Editing a minibinder against a bacterial methyltransferase-type DNA-binding domain

Target sequence: MTAKEKIEQAAPAFVANLEGAKAEKWKADTMLIPSPAMIREAIAGIPKGETKTVVQLREELAEANGADVTCPRATTIGWYLVAEAAAEDATDDTPWWRLTRDGKPEPKLPGGRDGQRGKLAAEGVRI

Starting binder, 66 residues: QKLSFKDLSEDKKLLTNVELLYEYMKEDFDESIAKQYFENLKKSFGEEGKKRAEELFEEYIKEFSQ

Predicted complex (target, then binder):
Amino acid sequence: MTAKEKIEQAAPAFVANLEGAKAEKWKADTMLIPSPAMIREAIAGIPKGETKTVVQLREELAEANGADVTCPRATTIGWYLVAEAAAEDATDDTPWWRLTRDGKPEPKLPGGRDGQRGKLAAEGVRI
Amino acid sequence: QKLSFKDLSEDKKLLTNVELLYEYMKEDFDESIAKQYFENLKKSFGEEGKKRAEELFEEYIKEFSQ
């Protein structure tokens, strides 16, 4: 099954209620579980010459969807899946390289650290 | 072709979403969120698909309880 097919098959995003230890850890009552498609749309909104961190993206998605926080792992897994789908399909121009974990190159993206750095350099962004 | 589902597209959807849930939870398992995820997933299925999702959810929980 291709990455594109996995994105298409993924359940819709939803807001989960947090309980017990997880609610205490996050100091939050609700958590958005984003779908890969939601992550793709959010990444598509990052302009050329700009970047966002995964923390910024999670904060924006939580606010947009009425949740207190956004699941970090679902965001990261969605990011990797979106990047893989774009690498598999030359017509997919989703700018997955414009998202970073902490402003540094991410080794798990297609083409590794050098691939992401090269794509950003072509847009005038040095990392 | 060993797996027999009534609806092959539902089988693909179920397998994909179980794999995603595993990736989401494998370092910080939370049963309540996993249950809510499976309830959300079941909305995409007919009655037979819902039964299969429930069976798979019970197997999923057993693996994390050990």
């Amino acid at each position: 099954m291709t990455a594109k097919e996995k994105i298409e098959q993924a359940a819709p995003a939803f807001v989960a209620n947090l309980e017990g230890a997880k609610a205490e850890k996050w100091k939050a009552d609700t958590m958005l579980i984003p779908s890969p498609a939601m992550i793709r749309e959010a990444i598509a909104g990052i302009p050329k010459g700009e970047t966002k961190t995964v923390v910024q993206l999670r904060e924006e998605l939580a606010e947009a969807n009425g949740a207190d926080v956004t699941c970090p792992r679902a965001t990261t897994i969605g990011w990797y899946l979106v990047a893989e789908a774009a690498a598999e399909d030359a017509t997919d121009d989703t700018p997955w390289w414009r998202l970073t974990r902490d402003g540094k190159p991410e080794p798990k993206l297609p083409g590794g650290r050098d691939g992401q750095r090269g794509k950003l350099a072509a847009e005038g962004v040095r990392i | 072709q060993k797996l027999s589902f009534k609806d092959l597209s539902e089988d693909k959807k179920l397998l994909t979403n179980v794999e995603l849930l595993y990736e989401y939870m494998k370092e910080d398992f939370d049963e309540s969120i996993a249950k809510q995820y499976f309830e959300n997933l079941k909305k995409s299925f007919g009655e037979e698909g819902k039964k299969r999702a429930e069976e798979l959810f019970e197997e999923y929980i057993k693996e994390f309880s050990q």

The target was a bacterial methylated-DNA-[protein]-cysteine S-methyltransferase DNA binding domain-containing protein, possibly just one domain of it. Binder helix 1 ran from the target's N-terminal residues to its R73, A74 and I77. The following loop passed target K22 and K25, and helix 2 lay along the target stretch from P12 to L18. Every structure here was predicted, and every judgment of binding was computed from those models rather than measured. Each trial edited the best design so far, called the template.

1. The first edits were E23→A, E27→K, Q36→N and Y37→K. E23 had touched target R73 and I77, E27 had grazed R73, Q36 had met target F14, A16 and N17, and Y37 had rested on F14. Versus the template, the variant was predicted to bind far worse. It found no reliable placement, so no contacts could identify the cause.

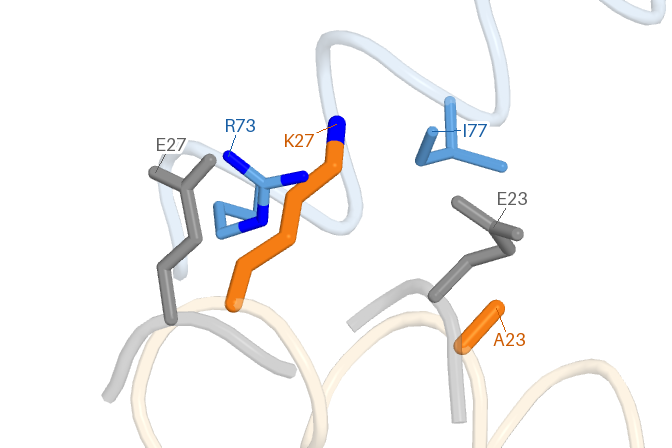
E23→A and E27→K laid onto the template's pose near target R73 and I77, with old side chains gray, new ones orange and target residues blue. Throughout, dashed lines are the polar contacts of just the one model drawn; some don't hold up in repeat predictions, and the text doesn't count them.

2. Next came K13→I, E23→D, D28→E and Q36→E. K13 had grazed target Q9, D28 had formed salt bridges with target K22 and K25, and E23 and Q36 sat as above. The variant's predicted grip loosened. E28 kept K25 but lost K22, which paired with binder D30, and binder I33 shifted off target L18 and K22. The loop may have been reseated despite keeping its charge.

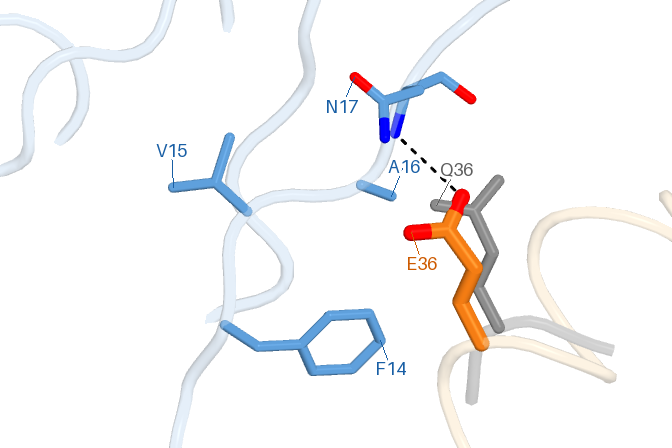
Q36→E beside target F14, A16 and N17.

3. This trial combined N17→L, Y24→W, Y37→T and L41→Y. Binder N17 had hydrogen-bonded to the target backbone at Q9 and A11, while Y24 had nestled against target I33, A74 and I77. Y37 had met target F14, and L41 had brushed A11. With these edits, the modelled complex weakened greatly and had no dependable pose. Larger rings at 24 and 41 may have crowded the interface.

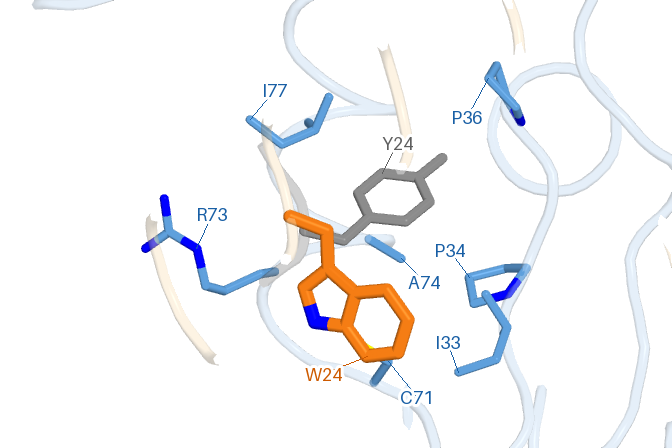
Y24→W laid onto the template's pose among target I33, A74 and I77.

4. L20→Y, Y24→L, D30→I and N40→R were tried together. Besides Y24's contacts, these involved L20 on target A10, D30 on target K22, and N40 on target F14 and the P12 backbone. Predicted binding was far worse than the template's, with no convincing arrangement. Swapping the aliphatic and aromatic side chains of helix 1 possibly spoiled its fit.

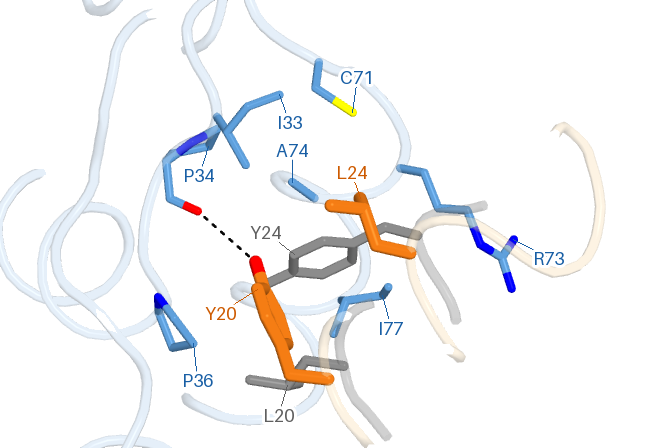
Y24→L and L20→Y near target I33, P36 and I77.

5. The edits were K13→N, E27→A, D30→F and I33→M. K13 and E27 had skimmed target Q9 and R73, respectively; binder D30 and I33 had leaned on target K22, the latter also on L18. The computed grip slackened. N13 gained a hydrogen bond to Q9, but F30 found no steady partner, M33 moved onto target I33, and Q36 left target F14. The phenylalanine apparently added hydrophobic surface without burying it against the target.

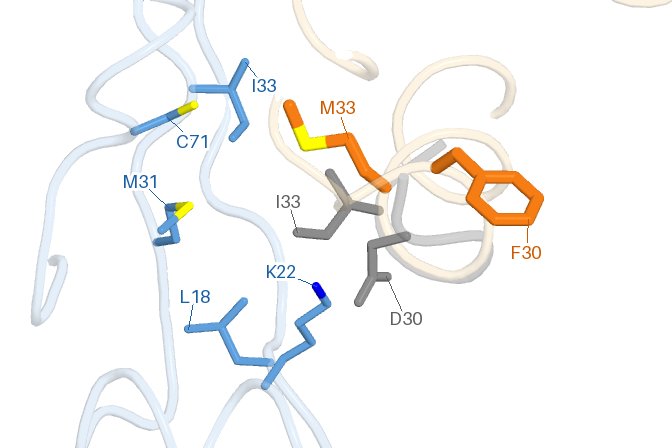
I33→M and D30→F with target L18, K22 and I33.

6. Then came N17→G, E23→K, E27→K and I33→L, replacing the asparagine bonded to the target backbone, the acids near target R73 and the isoleucine on target L18 and K22. The predicted complex stayed about as strong, and the template was retained. G17 lost its contacts, L33 made only glancing ones, and K23 and K27 approached like charges on target K6 and R73. New contacts, including a salt bridge from binder K12 to target E5, may have compensated.

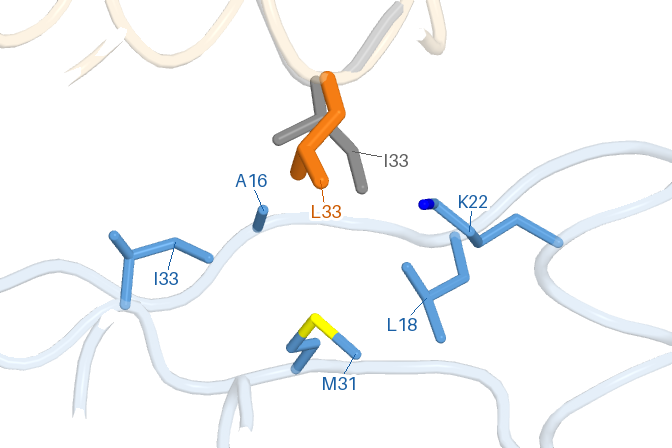
I33→L among target A16, L18, K22, M31 and I33.

7. K13→H, L20→I, Y24→E and D30→W altered residues that had met target Q9, A10, the I33/A74/I77 patch and K22, respectively. Against the template, the variant was expected to bind far worse, and it could not be placed with confidence. A carboxylate on Y24's nonpolar patch would be costly to strip of water, making that edit a plausible cause.

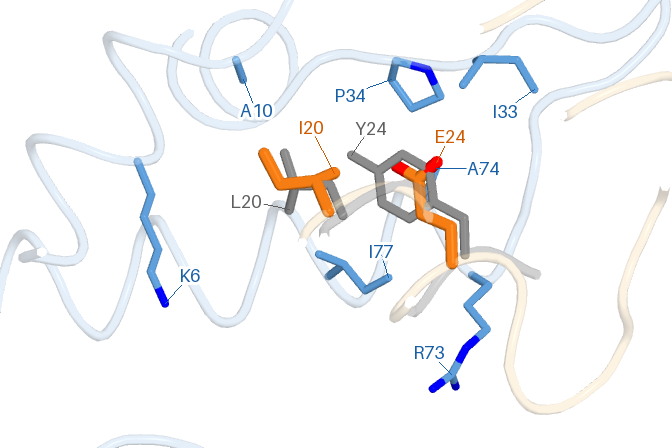
Y24→E and L20→I near target A10, I33, A74 and I77.

8. This variant carried N17→D, E19→K, S32→N and N40→S. Binder N17 and N40 had bonded to the target backbone, binder E19 had grazed target K6, and S32 had brushed target N17 and E19. Its modelled hold loosened. D17 kept the bond to target A11 but not Q9, S40 lost the bond to target P12, and L20 left target A10. New backbone bonds from binder K13 and N32 seemingly did not make up the difference.

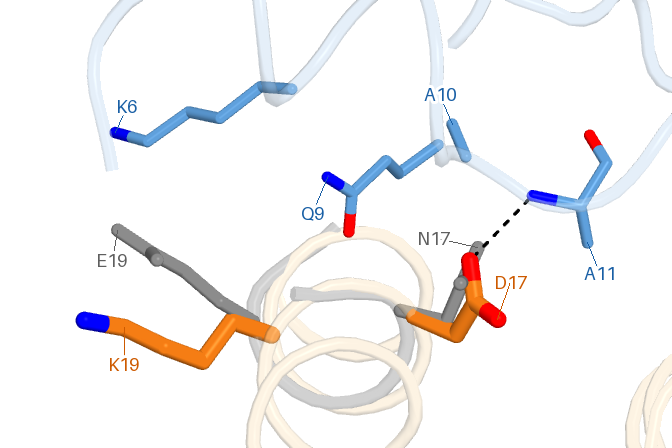
N17→D and E19→K beside target K6, Q9 and A11.

9. K12→N, D28→G, D30→I and I33→M followed. K12 had rested on target M1, while the others had gathered around target K22, with D28 also pairing with K25. After these edits, the computed complex was about as stable, and the template stood. G28 lost the salt bridges but kept the backbone hydrogen bond to K22, and M33 stayed on target L18 and K22. New packing of L20 on target P36, and F29 on target I33 and C71, perhaps offset the loss.

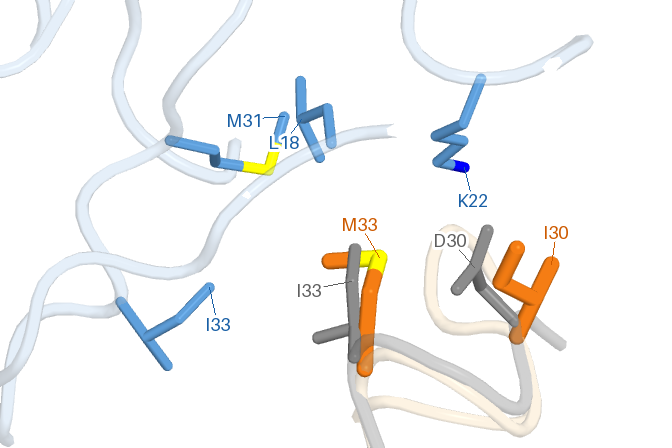
I33→M and D30→I with target L18, K22 and M31.

10. The next set was D30→G, S32→N, I33→L and N40→H. D30 had touched target K22, S32 had brushed target N17 and E19, binder I33 had covered L18 and K22, and N40 had engaged target P12 and F14. Versus the template, this variant was predicted to bind better, and it became the new template. L33 and H40 preserved their predecessors' contacts. L20 reached target P36, E27 settled against target R73, and F29 gained a backbone hydrogen bond to K22, although Y24 left target I33 and Q36 left F14. Glycine may have eased the loop into place, but no edit was isolated.

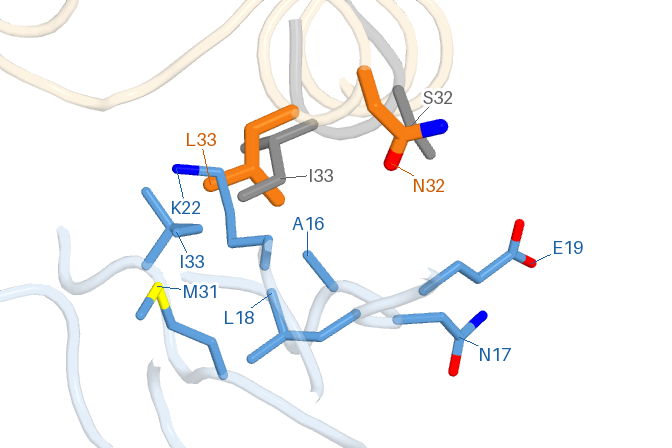
I33→L and S32→N near target N17, L18 and K22.

11. The template received K2→H, E19→G, F29→P and E58→K. Binder E19 had by now formed a salt bridge with target K6, and F29 had lain against target I33 and C71; K2 and E58 had no steady contacts. The predicted grip loosened sharply. The salt bridge vanished, and P29 kept the backbone bond to target K22 without the aromatic packing. Either loss could have mattered, as could glycine's tendency to destabilize a helix.

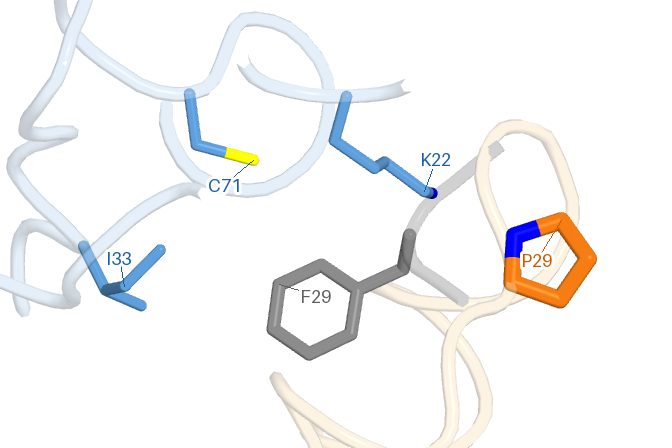
F29→P beside target K22, I33 and C71.

12. L20→F, E23→Q, F29→G and L33→F came together. L20 had touched target A10 and P36, E23 had paired with target R73, F29 had covered target I33 and C71, and L33 had met target L18 and K22. Owing to these edits, the modelled complex weakened greatly. F20 traded P36 for target I77 and L81, F33 moved to target A16 and I33, Q23 lost R73, and G29 merely skimmed K22. The new rings apparently could not replace what was removed.

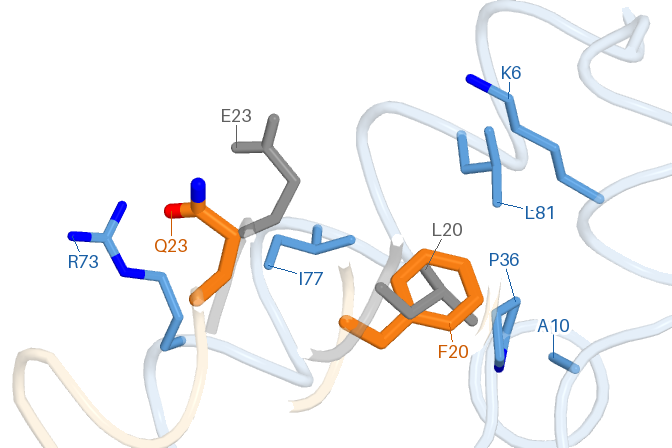
L20→F and E23→Q among target A10, R73, I77 and L81.

13. The edits were K12→E, L15→V, K26→R and S44→N. K12 had rested on target M1, L15 had no steady partner, K26 had grazed target R73, and S44 had brushed target A11 and P12. Computed binding fell far below the template's. N44 leaned on P12, but E12 scarcely reached M1 and R26 approached the like charge of R73. Binder E19 lost its salt bridge and F29 its backbone bond, suggesting that peripheral edits disturbed the wider interface.

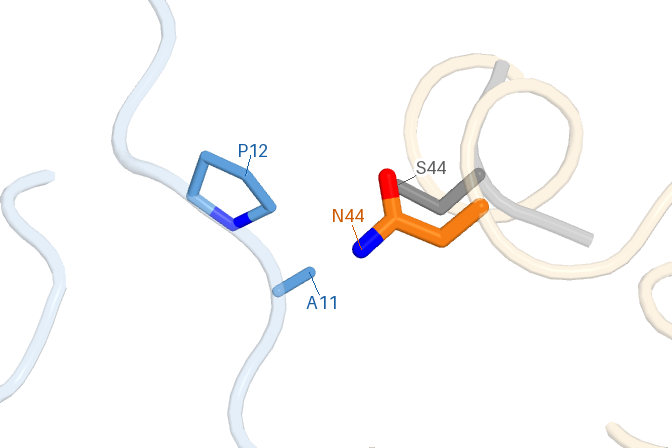
S44→N next to target A11 and P12.

14. This trial made E23→D, K26→M, E27→R and Q36→K. Both glutamates had formed salt bridges with target R73, K26 had been at its edge, and Q36 had met target A16 and the N17 backbone. The expected grip loosened drastically, leaving no trustworthy pose. Shortening one acid and reversing the other may have undone the pairing with R73, though losing Q36 could equally have contributed.

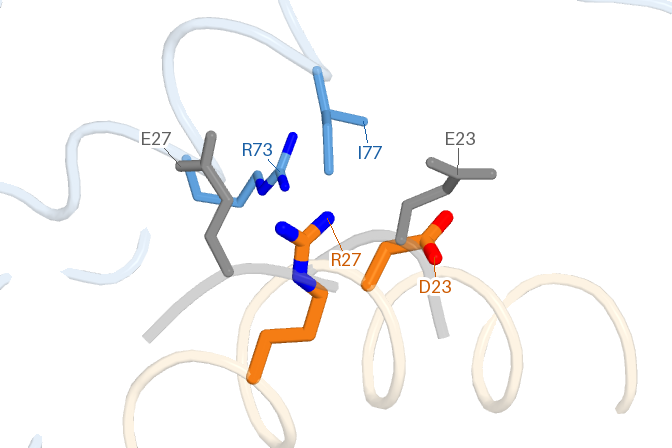
E23→D and E27→R near target R73 and I77.

15. E19→D, E27→N, D28→S and Q36→L changed the binder's partners for target K6, R73, the K22/K25 pair and the N17 backbone, respectively. With this set, the predicted complex became much weaker and had no settled geometry. Shortening or removing so many polar groups at once probably left too little to orient the binder.

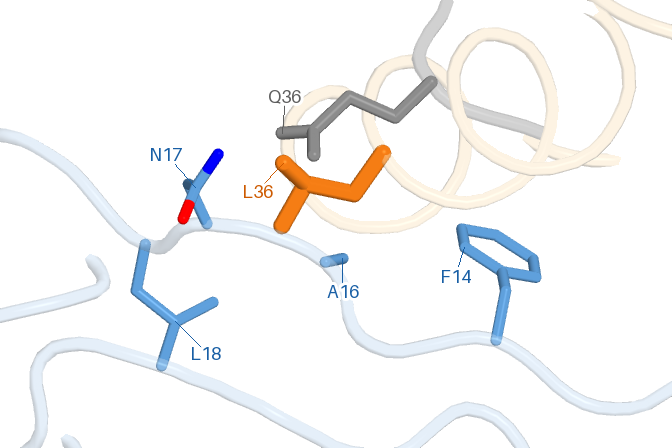
Q36→L laid onto the template's pose by target F14, A16 and N17.

16. Next were K13→E, L20→E, D28→W and L33→D. K13 had lain on target Q9, L20 on target A10 and P36, D28 by target K22 and K25, and L33 on target L18 and K22. Relative to the template, predicted binding was far worse, without a reliable docking position. Putting acids in place of packed leucines was a likely cost.

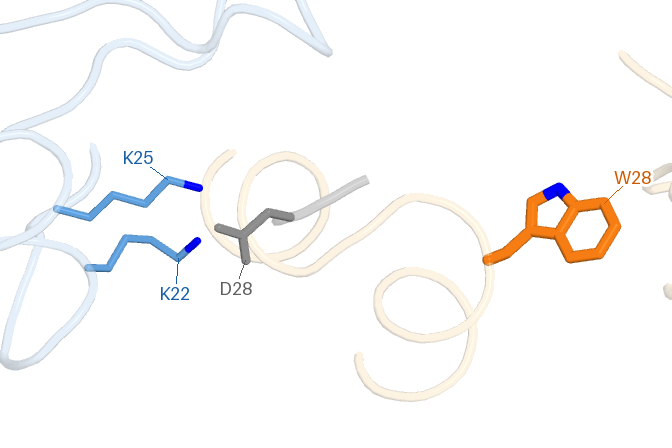
D28→W laid onto the template's pose beside target K22 and K25.

17. L20→V, E23→K, Y24→F and L41→E were combined. L20 had met target A10 and P36, E23 and Y24 had shared target R73 and I77, Y24 had also touched A74, and L41 had grazed target A11. The modelled hold loosened severely, and no credible pose emerged. K23 had been tolerated in trial 6, on the earlier template, so the other edits may have mattered more, but no contacts were available to decide.

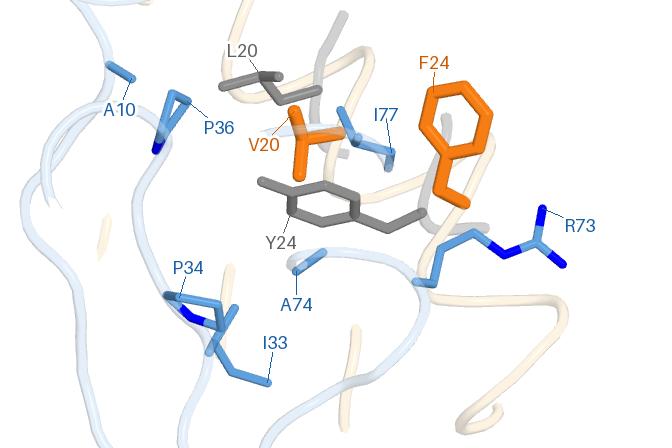
Y24→F and L20→V among target A10, P36, A74 and I77.

18. The edits were T16→V, Y37→F, E48→K and F64→E. T16 had lain against target K6 and Q9, and Y37 against target F14; E48 and F64, on helix 3, had no steady target contact. Owing to this set, the predicted complex strengthened, and the edits were kept. V16 added target M1 and A10 to its neighbours as K12 left M1, and F37 stayed on F14. Exchanging threonine's hydroxyl for a methyl plausibly suited that nonpolar surface, though the other edits may have contributed.

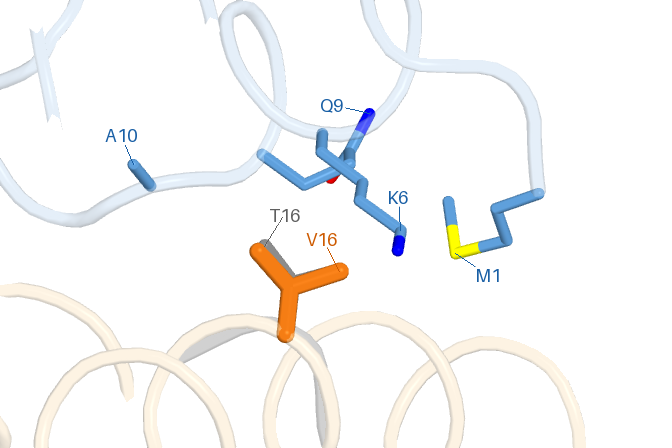
T16→V with target M1, K6, Q9 and A10.

The best design came from trial 18 and carried T16→V, D30→G, S32→N, I33→L, Y37→F, N40→H, E48→K and F64→E. It was predicted to bind better than the start, with a confidently modelled interface.

Final sequence: QKLSFKDLSEDKKLLVNVELLYEYMKEDFGENLAKQFFEHLKKSFGEKGKKRAEELFEEYIKEESQ

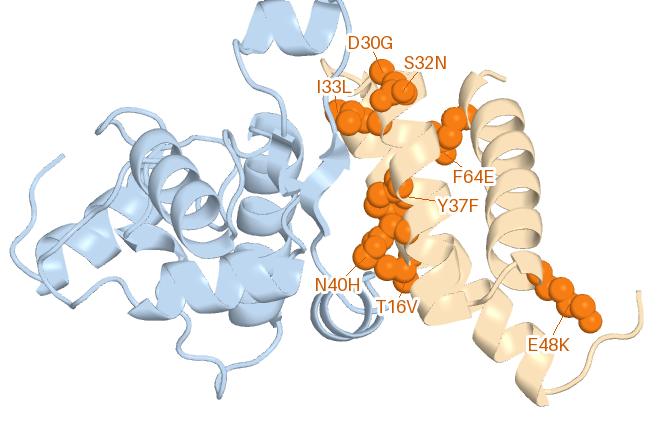
The final complex, with the target pale blue, the binder pale orange and side chains that differ from the start as orange spheres.

Because edits always came in groups, the preferences of single positions remained inferences. On helix 1, the predictions favored a compact nonpolar V16 by target M1 and A10, L20 on target A10 and P36, and Y24 on target R73, A74 and I77. They also favored an aromatic F29 against target I33 and C71, an aliphatic L33 on target L18 and K22, and an aromatic residue at 37 on target F14.

Around that packing, the favored design set acids against the target's bases: binder E19 with K6, E23 and E27 with R73, and D28 with K22 and K25. Binder N17, Q36 and H40 supplied hydrogen bonds to the target backbone. N17, E23, E27 and D28 were replaceable in some combinations on the starting template, whereas every variant that altered L20, Y24, F29 or Q36 was predicted to bind worse. The predictions thus favored keeping those residues, and avoiding charge or extra bulk at 20 and 24, acid at 33, and wholesale removal of the polar contacts.